# Side-chain swaps in a nanobody against a DUF2845 protein

The starting design is a 123-residue nanobody (VHH), modelled with its loops across the strands and neighbouring loops of its target, a DUF2845 domain-containing protein from Gammaproteobacteria.

Target sequence: MRYTLALPLLLVAGPLPAQTLETPGYRIEIIEQCEEGTVGCDNVLYRGTSKKSGNTLELKGRQLMRLCADGVTPCQALGYEFNNGDTRYVVGEDGHLSVTRGERTLVDQQGEWR

Starting nanobody: QVQLQESGGGLVQAGGSLRLSCAASGRNSSLRAMGWFRQAPGKEREFVTAIIDVLGVANYADSVKGRFTISRDNAKNTAYLQMNSLKPEDTAVYYCAGEDYSSTSVYAEYDYWGQGTQVTVSS

A model of the two together, with the target as the first chain:
Amino acid sequence: MRYTLALPLLLVAGPLPAQTLETPGYRIEIIEQCEEGTVGCDNVLYRGTSKKSGNTLELKGRQLMRLCADGVTPCQALGYEFNNGDTRYVVGEDGHLSVTRGERTLVDQQGEWR
Amino acid sequence: QVQLQESGGGLVQAGGSLRLSCAASGRNSSLRAMGWFRQAPGKEREFVTAIIDVLGVANYADSVKGRFTISRDNAKNTAYLQMNSLKPEDTAVYYCAGEDYSSTSVYAEYDYWGQGTQVTVSS
């Protein structure tokens, strides 16, 4: 986002930018905790709130990257991945939320970024 | 702790097809990614293809795009490499590789390797 609210000269490092994804069942905030311009951030915070129960969950994770043709180097952002034990949370760049445990799909919802 | 076993290699004429399999076994044999590398005599091992279990995103080396297809059967912990339109330059030992479930790097890390299977393409 190019526009920052016109803050006084006393501006210090403010909170890191958050992206919010709204799905039918969840409100999700994604906060990249890496320097701007980093290719492939491995320090991403997930904050999810269930709209049904009001329960919240915080997880640490990383950007999910398409690899370059060398099969090693990150090349293109695809979304975000977070693990909670054996449960995997994936938030796609297209706003899709997928939560799986092993072969079981627990959540499969399309959302909209705000 | 994870063991990878390749199968399906062999001799095939140019233009032919082969399908390689890689079965993962052992404790916690779920892998974040599975892929294939190959090594021809006198050359360095090179990346062929890999698939990440999340989103099912496949990546291919330029030399195999359009001819090779990777797939994965999560129930069997097995990756497959369908190789079509084979060329003599595809002759190599093909190695299955896997990234540990617990990897946190945005760079792919191939923690586990199979022993390799020979693919020979005759002209």

Residues are numbered sequentially along each chain, without an antibody scheme. In the binder's CDR1, R32 forms a salt bridge with target E81 while lying against the like-charged target R62. In CDR2, V54, L55 and V57 cover a hydrophobic patch made by target L64, L78 and V90, and D53 pairs with target R88. CDR3 runs from target R62 to the target's 68–74 loop, which binder framework residue F47 also touches.

All structures and effects here are computed, with each outcome drawn from a comparison of predicted interfaces and none from measurement. Each variant is built on and compared with the baseline, the best design so far. Because swaps come in groups, their individual roles can only be inferred.

## I52L + L55F + Y101I

Predicted binding is stronger with these swaps. In CDR2, F55 keeps leucine's contacts with target L64 and V90 and extends to L78 and G92, plausibly because a broad ring covers more of the hydrophobic patch. L52 remains peripheral. In CDR3, I101 gives up tyrosine's hydrogen bond to the target G85 backbone and only grazes R88. This variant becomes the baseline.

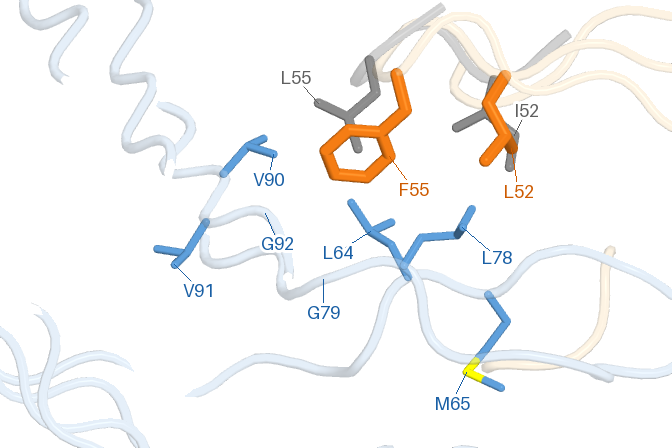
L55F and I52L near target L64, L78, V90 and G92, with old side chains gray, new ones orange and target residues blue. Each close-up shows one of several predicted models, with close polar atoms joined by dashes; the description keeps to bonds found in a majority of the models.

## V54T + T104I + Y107F

This set is predicted to impair binding severely, and the model cannot place the binder reliably. V54T adds a hydroxyl beside the hydrophobic patch, T104I puts a nonpolar group near target D42 and R62, and Y107F removes the hydroxyl from a ring resting on target V72, T73 and P74. Such modest changes do not readily explain the loss. The baseline stands.

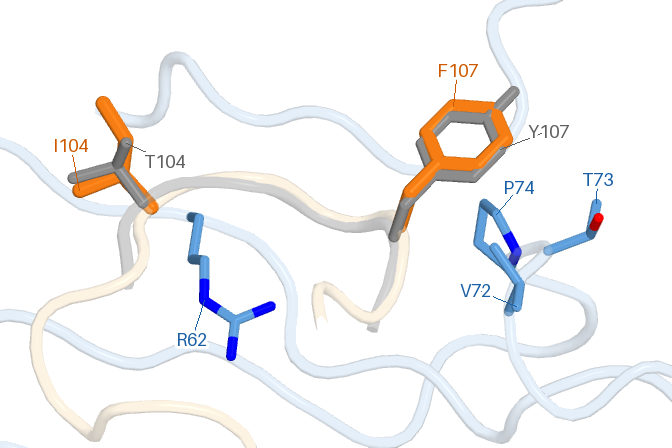
Y107F and T104I with target R62, V72, T73 and P74.

## N28T + S30D + Y107R

Here predicted binding is much stronger. In CDR3, R107 keeps only target V72 of the tyrosine's partners. In CDR1, T28 brushes target E103, and position 30 still has no lasting partner. Elsewhere, binder S29 reaches target G102, binder R32 meets target L64, and the binder I101 backbone hydrogen-bonds to target N83. The gain may therefore reflect how the loops settle. All three swaps carry forward.

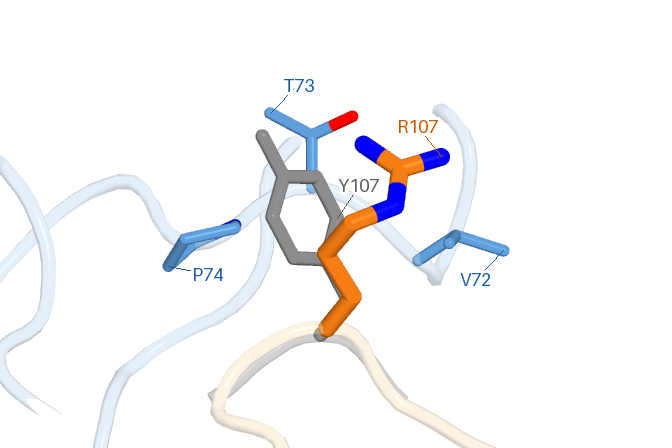
Y107R beside target V72, T73 and P74.

## D53I + D100S + E109T

Together these swaps are predicted to improve binding. CDR2 loses the D53 salt bridge to target R88, and none of the new side chains touches the target consistently. Binder L52 now rests against target L64, and binder Y110 against target G71. Removing three negative charges might ease seating on a face that carries several acids of its own, though the contacts do not establish this. The variant is the new baseline.

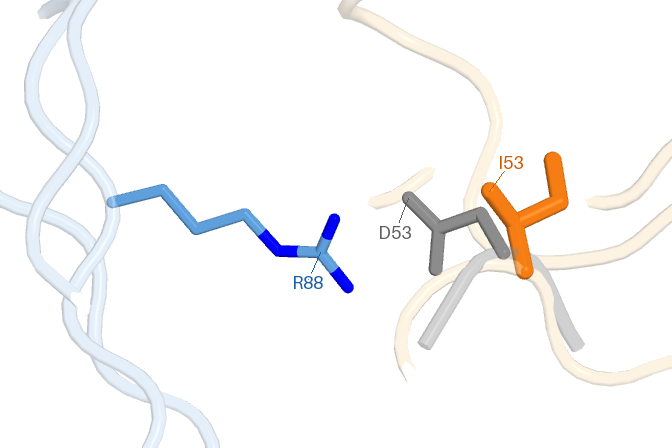
D53I and target R88.

## A58V + S105G + R107L

Predicted binding becomes much weaker. V58 in CDR2 keeps its backbone hydrogen bond to target R66, and G105 in CDR3 keeps its own to target R62 while adding D42. However, L107 holds target V72 more loosely than arginine did, and binder V106 leaves target G40 and D42. Glycine's flexibility may unsettle this stretch of CDR3. The swaps are dropped.

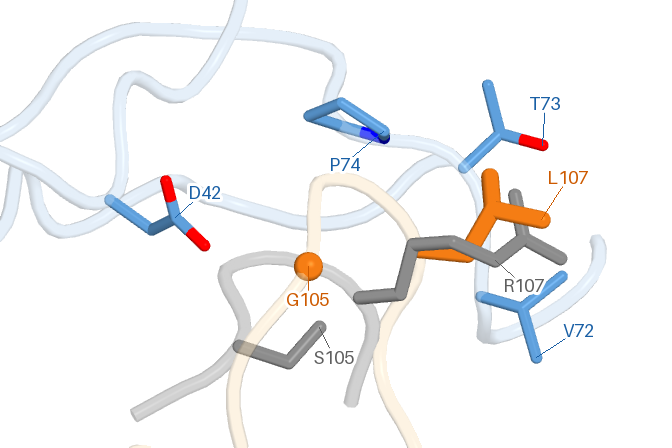
R107L and S105G with target D42, V72, T73 and P74.

## A33F + I53V + T109P

The combination is predicted to impair binding greatly and is set aside. F33 in CDR1 reaches target L67, which alanine did not, while positions 53 and 109 stay out of steady contact. The baseline's salt bridge from binder R27 to target D86 disappears. The new ring may crowd the loops, or proline may constrain CDR3 awkwardly.

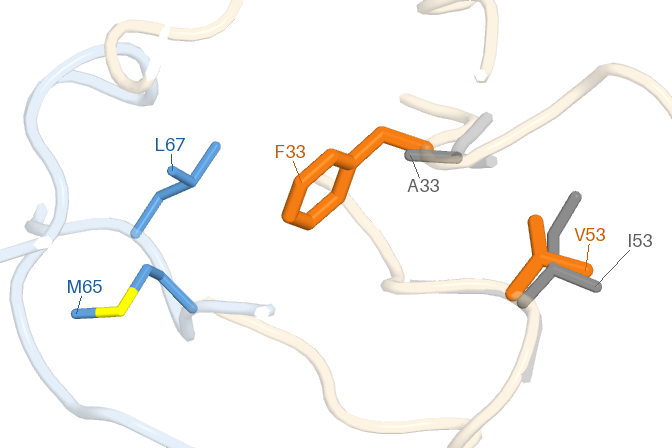
A33F and I53V with target M65 and L67.

## R32Y + F55L + Y110S

Predicted binding is far weaker, with no dependable binding position. The swaps remove the charge that pairs with target E81, the ring covering the hydrophobic patch, and the CDR3 tyrosine that hydrogen-bonds to the target G71 backbone. With every CDR affected, the cost cannot be apportioned. None is kept.

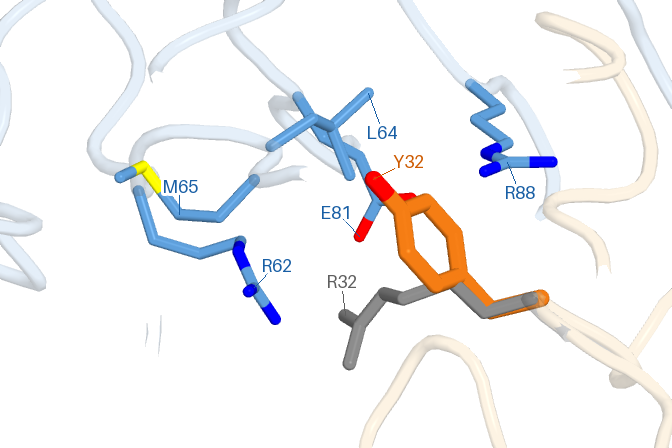
R32Y laid onto the baseline's pose, with target R62, L64, E81 and R88.

## R32Q + L52Y + V54D

A large drop in predicted binding follows, and the model settles on no clear complex. Q32 is polar but cannot form a salt bridge with target E81. In CDR2, Y52 adds bulk where leucine met target L64, and D54 puts a charge where valine met target V90. Burying a carboxylate against nonpolar surface is generally costly. The baseline is unchanged.

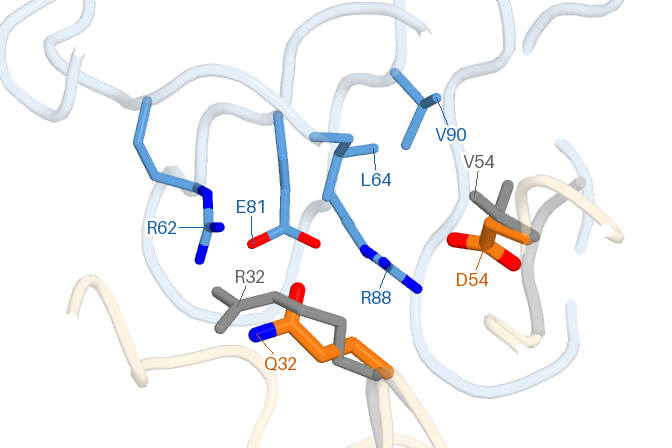
V54D and R32Q on the baseline's pose, with target L64, E81, R88 and V90.

## F55Q + T104Y + V106H

These swaps are predicted to impair binding sharply, leaving the binder's placement uncertain, and are discarded. Q55 offers an amide to the hydrophobic patch, and Y104 enlarges a marginal CDR3 contact. Binder V106 had nestled among target G40, D42, R62, M65 and P74, a space that may be too tight for histidine.

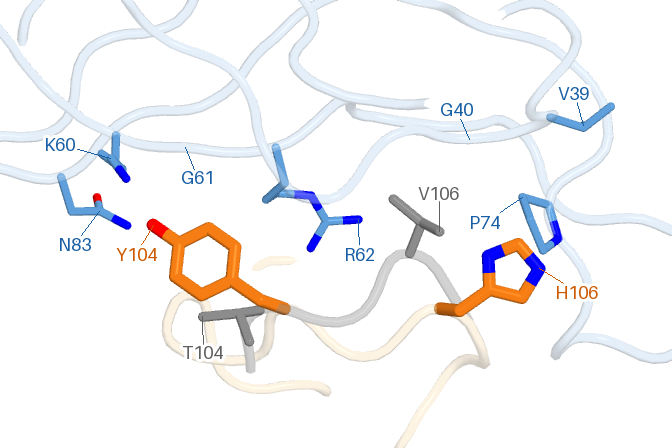
V106H and T104Y on the baseline's pose, with target G40, R62 and P74.

## A33H + V57A + T109P

This variant's predicted binding is weaker, so the baseline stays. A57 in CDR2 only skims target R66 and L78, where valine fitted closely. H33 reaches target L67, as F33 did, but binder V106 loses target R62. Both variants that enlarge position 33 also carry T109P, so those effects cannot be separated.

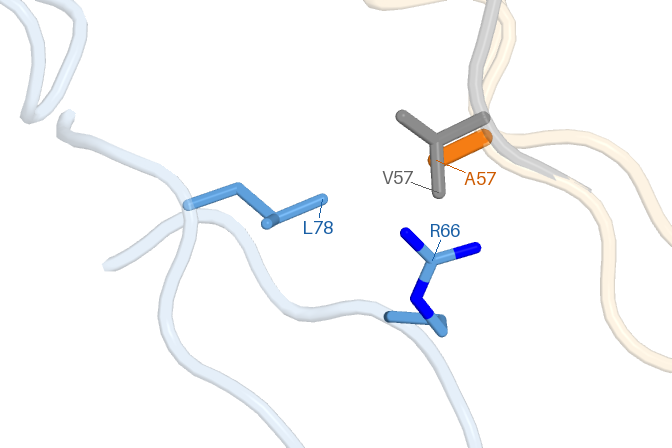
V57A with target R66 and L78.

## S29R + A58E + R107Q

The three swaps are predicted to impair binding. R29 in CDR1 keeps serine's contact with target G102, and E58 keeps the backbone bond to target R66, but neither new charge finds a salt bridge. Q107 makes only glancing contact with target V72 and P74, perhaps because it lacks arginine's reach. The variant is not retained.

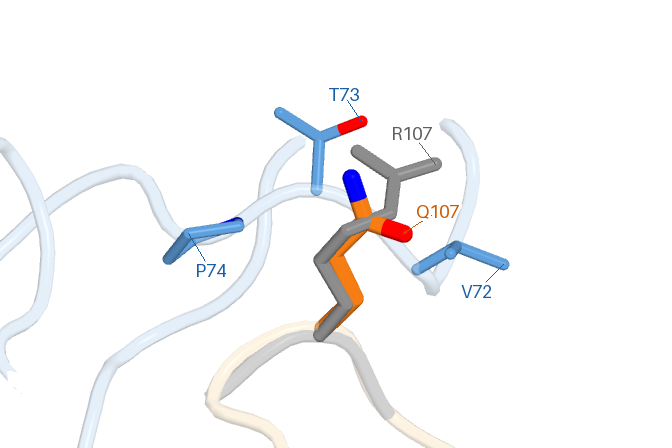
R107Q beside target V72, T73 and P74.

## V57W + I101E + V106H

Predicted binding is much weaker, and no trustworthy arrangement emerges. W57 puts a large ring where valine met target R66 and L78. E101 brings a negative charge near target R88, but also near the like-charged E81. V106H again accompanies a lost pose, which suggests a poor fit without proving it. The baseline holds.

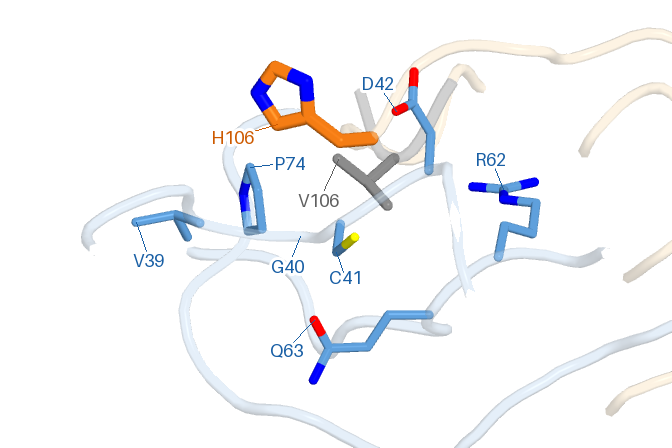
V106H with target G40, D42, R62 and P74.

## S29A + V106I + Y110F

With these swaps, predicted binding is weaker. A29 still meets target G102. I106 gains target C41 but loses R62 and M65, as though an extra carbon shifts its seat. F110 lacks the hydroxyl and loses the hydrogen bond to the target G71 backbone. The bonds from binder R27 and A58 also go, and the swaps are dropped.

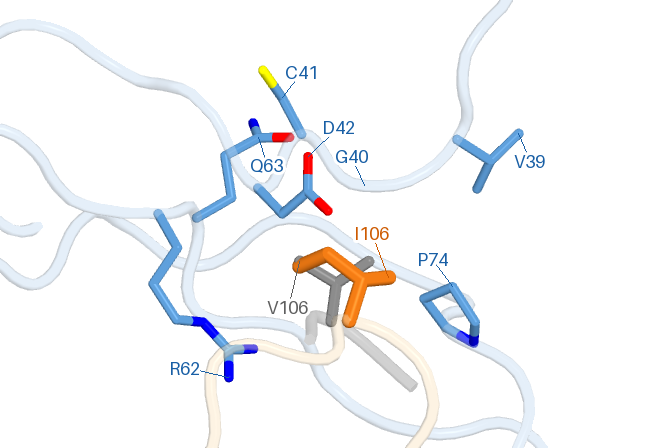
V106I with target G40, C41, D42, R62 and P74.

## L52Q + F55L + I101Y

This set is predicted to impair binding heavily and is not kept. Q52 trades nonpolar contact with target L64 for a hydrogen bond to the M65 backbone. L55 loses target G79 and G92, consistent with the patch preferring a ring. Y101 lies against target E81 and R88, but CDR1 loses its contacts with target D86, G102 and L64.

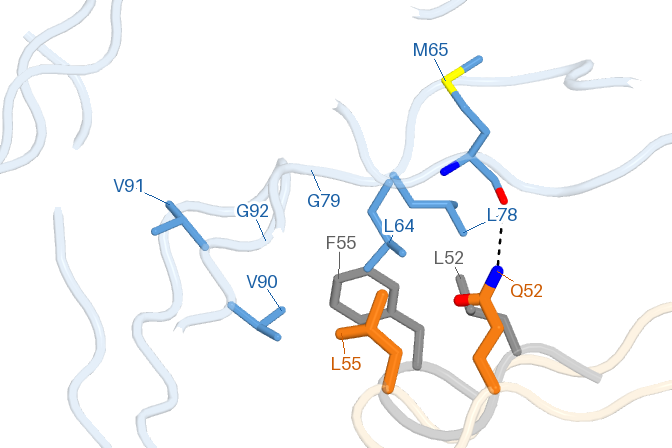
F55L and L52Q with target L64, M65, L78, G79, V90 and G92.

## R27K + V57L + V106T

Predicted binding is weaker for this variant. K27 in CDR1 preserves the salt bridge with target D86, while L57 keeps target L78 but loses R66. T106, similar in shape to valine, retains its neighbours and adds a hydrogen bond to the target G40 backbone. That bond may not repay the cost of stripping water from a hydroxyl. The baseline remains.

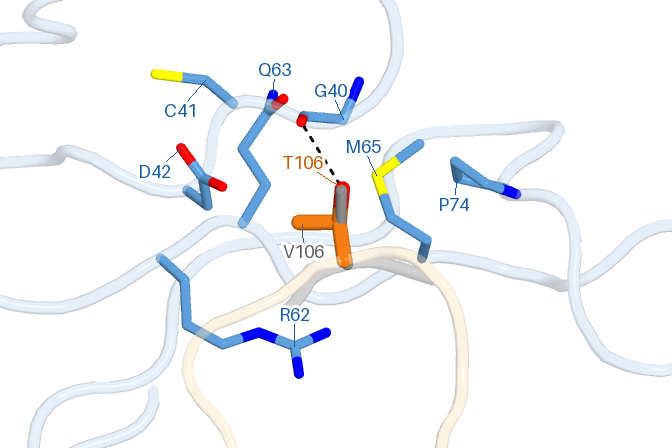
V106T with target G40, D42, R62, M65 and P74.

## L52F + R107K + A108R

These swaps make predicted binding far weaker, and the modelled complex is unreliable. F52 adds bulk beside target L64, while K107 keeps the charge but loses arginine's flat end group. Binder A108 had sat against target L67 and V72, close enough for a backbone-to-backbone hydrogen bond with V72, probably leaving little room for arginine. None carries forward.

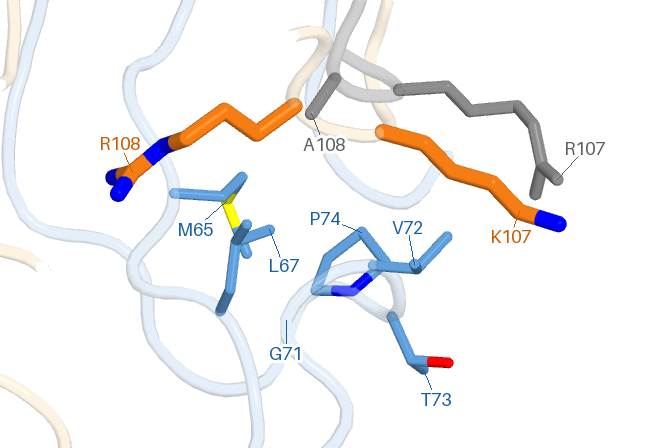
A108R and R107K with target L67, V72, T73 and P74.

## R27K + R32P + A108S

The variant is predicted to impair binding drastically, with no convincing pose, and is discarded. K27 kept its salt bridge earlier, so suspicion falls more on the other swaps. P32 cannot pair with target E81 and restricts the CDR1 backbone. S108 puts a hydroxyl against nonpolar target L67 and V72.

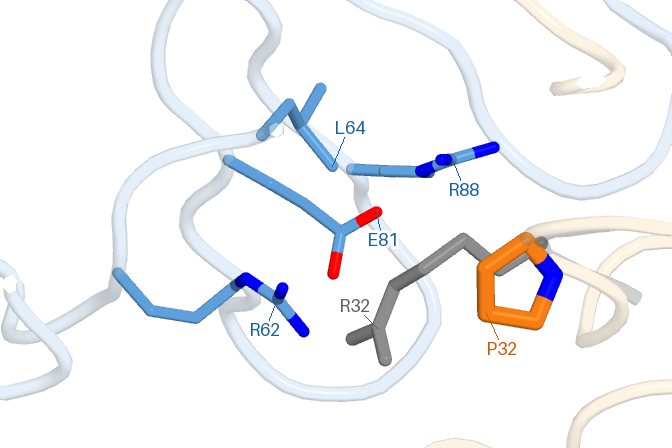
R32P on the baseline's pose, with target R62, L64, E81 and R88.

## L52E + V57I + S105M

Predicted binding is much weaker with this combination. The charged E52 leaves target L64 and merely brushes L78, whereas I57 preserves valine's contacts. M105 lies along target R62, Q63 and L64 but loses the backbone hydrogen bond to R62. Binder V106 also loses R62, suggesting that methionine displaces the loop. The baseline is kept.

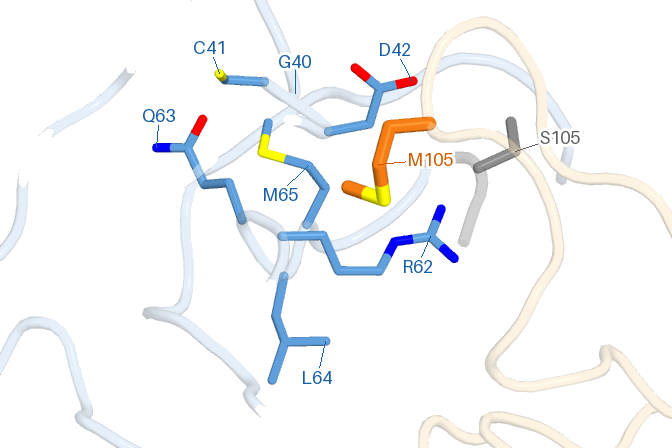
S105M with target D42, R62, Q63 and L64.

## The resulting design

The best design carries N28T + S30D + I52L + D53I + L55F + D100S + Y101I + Y107R + E109T. Its predicted binding is much stronger than the starting design's, and its interface is modelled with confidence.

Final nanobody: QVQLQESGGGLVQAGGSLRLSCAASGRTSDLRAMGWFRQAPGKEREFVTAILIVFGVANYADSVKGRFTISRDNAKNTAYLQMNSLKPEDTAVYYCAGESISSTSVRATYDYWGQGTQVTVSS

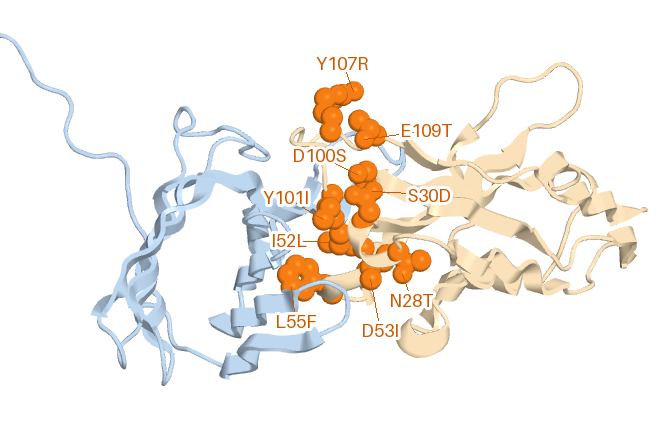
The whole final complex, with the target pale blue, the binder pale orange and side chains that differ from the start as orange spheres.

## What this target wants from a binder

The predictions favor nonpolar cover for target L64, L78 and V90, supplied by binder L52, V54, F55 and V57, with a ring at 55. Binder A58 and N59 add hydrogen bonds to the target backbone from R66 to C68, and F47 rests against the loop beyond.

In CDR1, they favor positive side chains facing target acids: binder R27 to target D86 and binder R32 to target E81. Every variant replacing R32 loses its pose, though other swaps always accompany the change.

In CDR3, they favor serine at 105 beside target R62, compact valine at 106, arginine at 107 and alanine at 108 against target V72, and a tyrosine at 110 that can hydrogen-bond to target G71.

The predictions disfavor polar or charged groups on the hydrophobic patch and extra bulk at binder positions 33, 52, 57, 105, 106 and 108. These preferences are inferred from grouped swaps. An added hydrogen bond or contact often accompanies weaker predicted binding, so judge each one by what happens to the rest of the interface.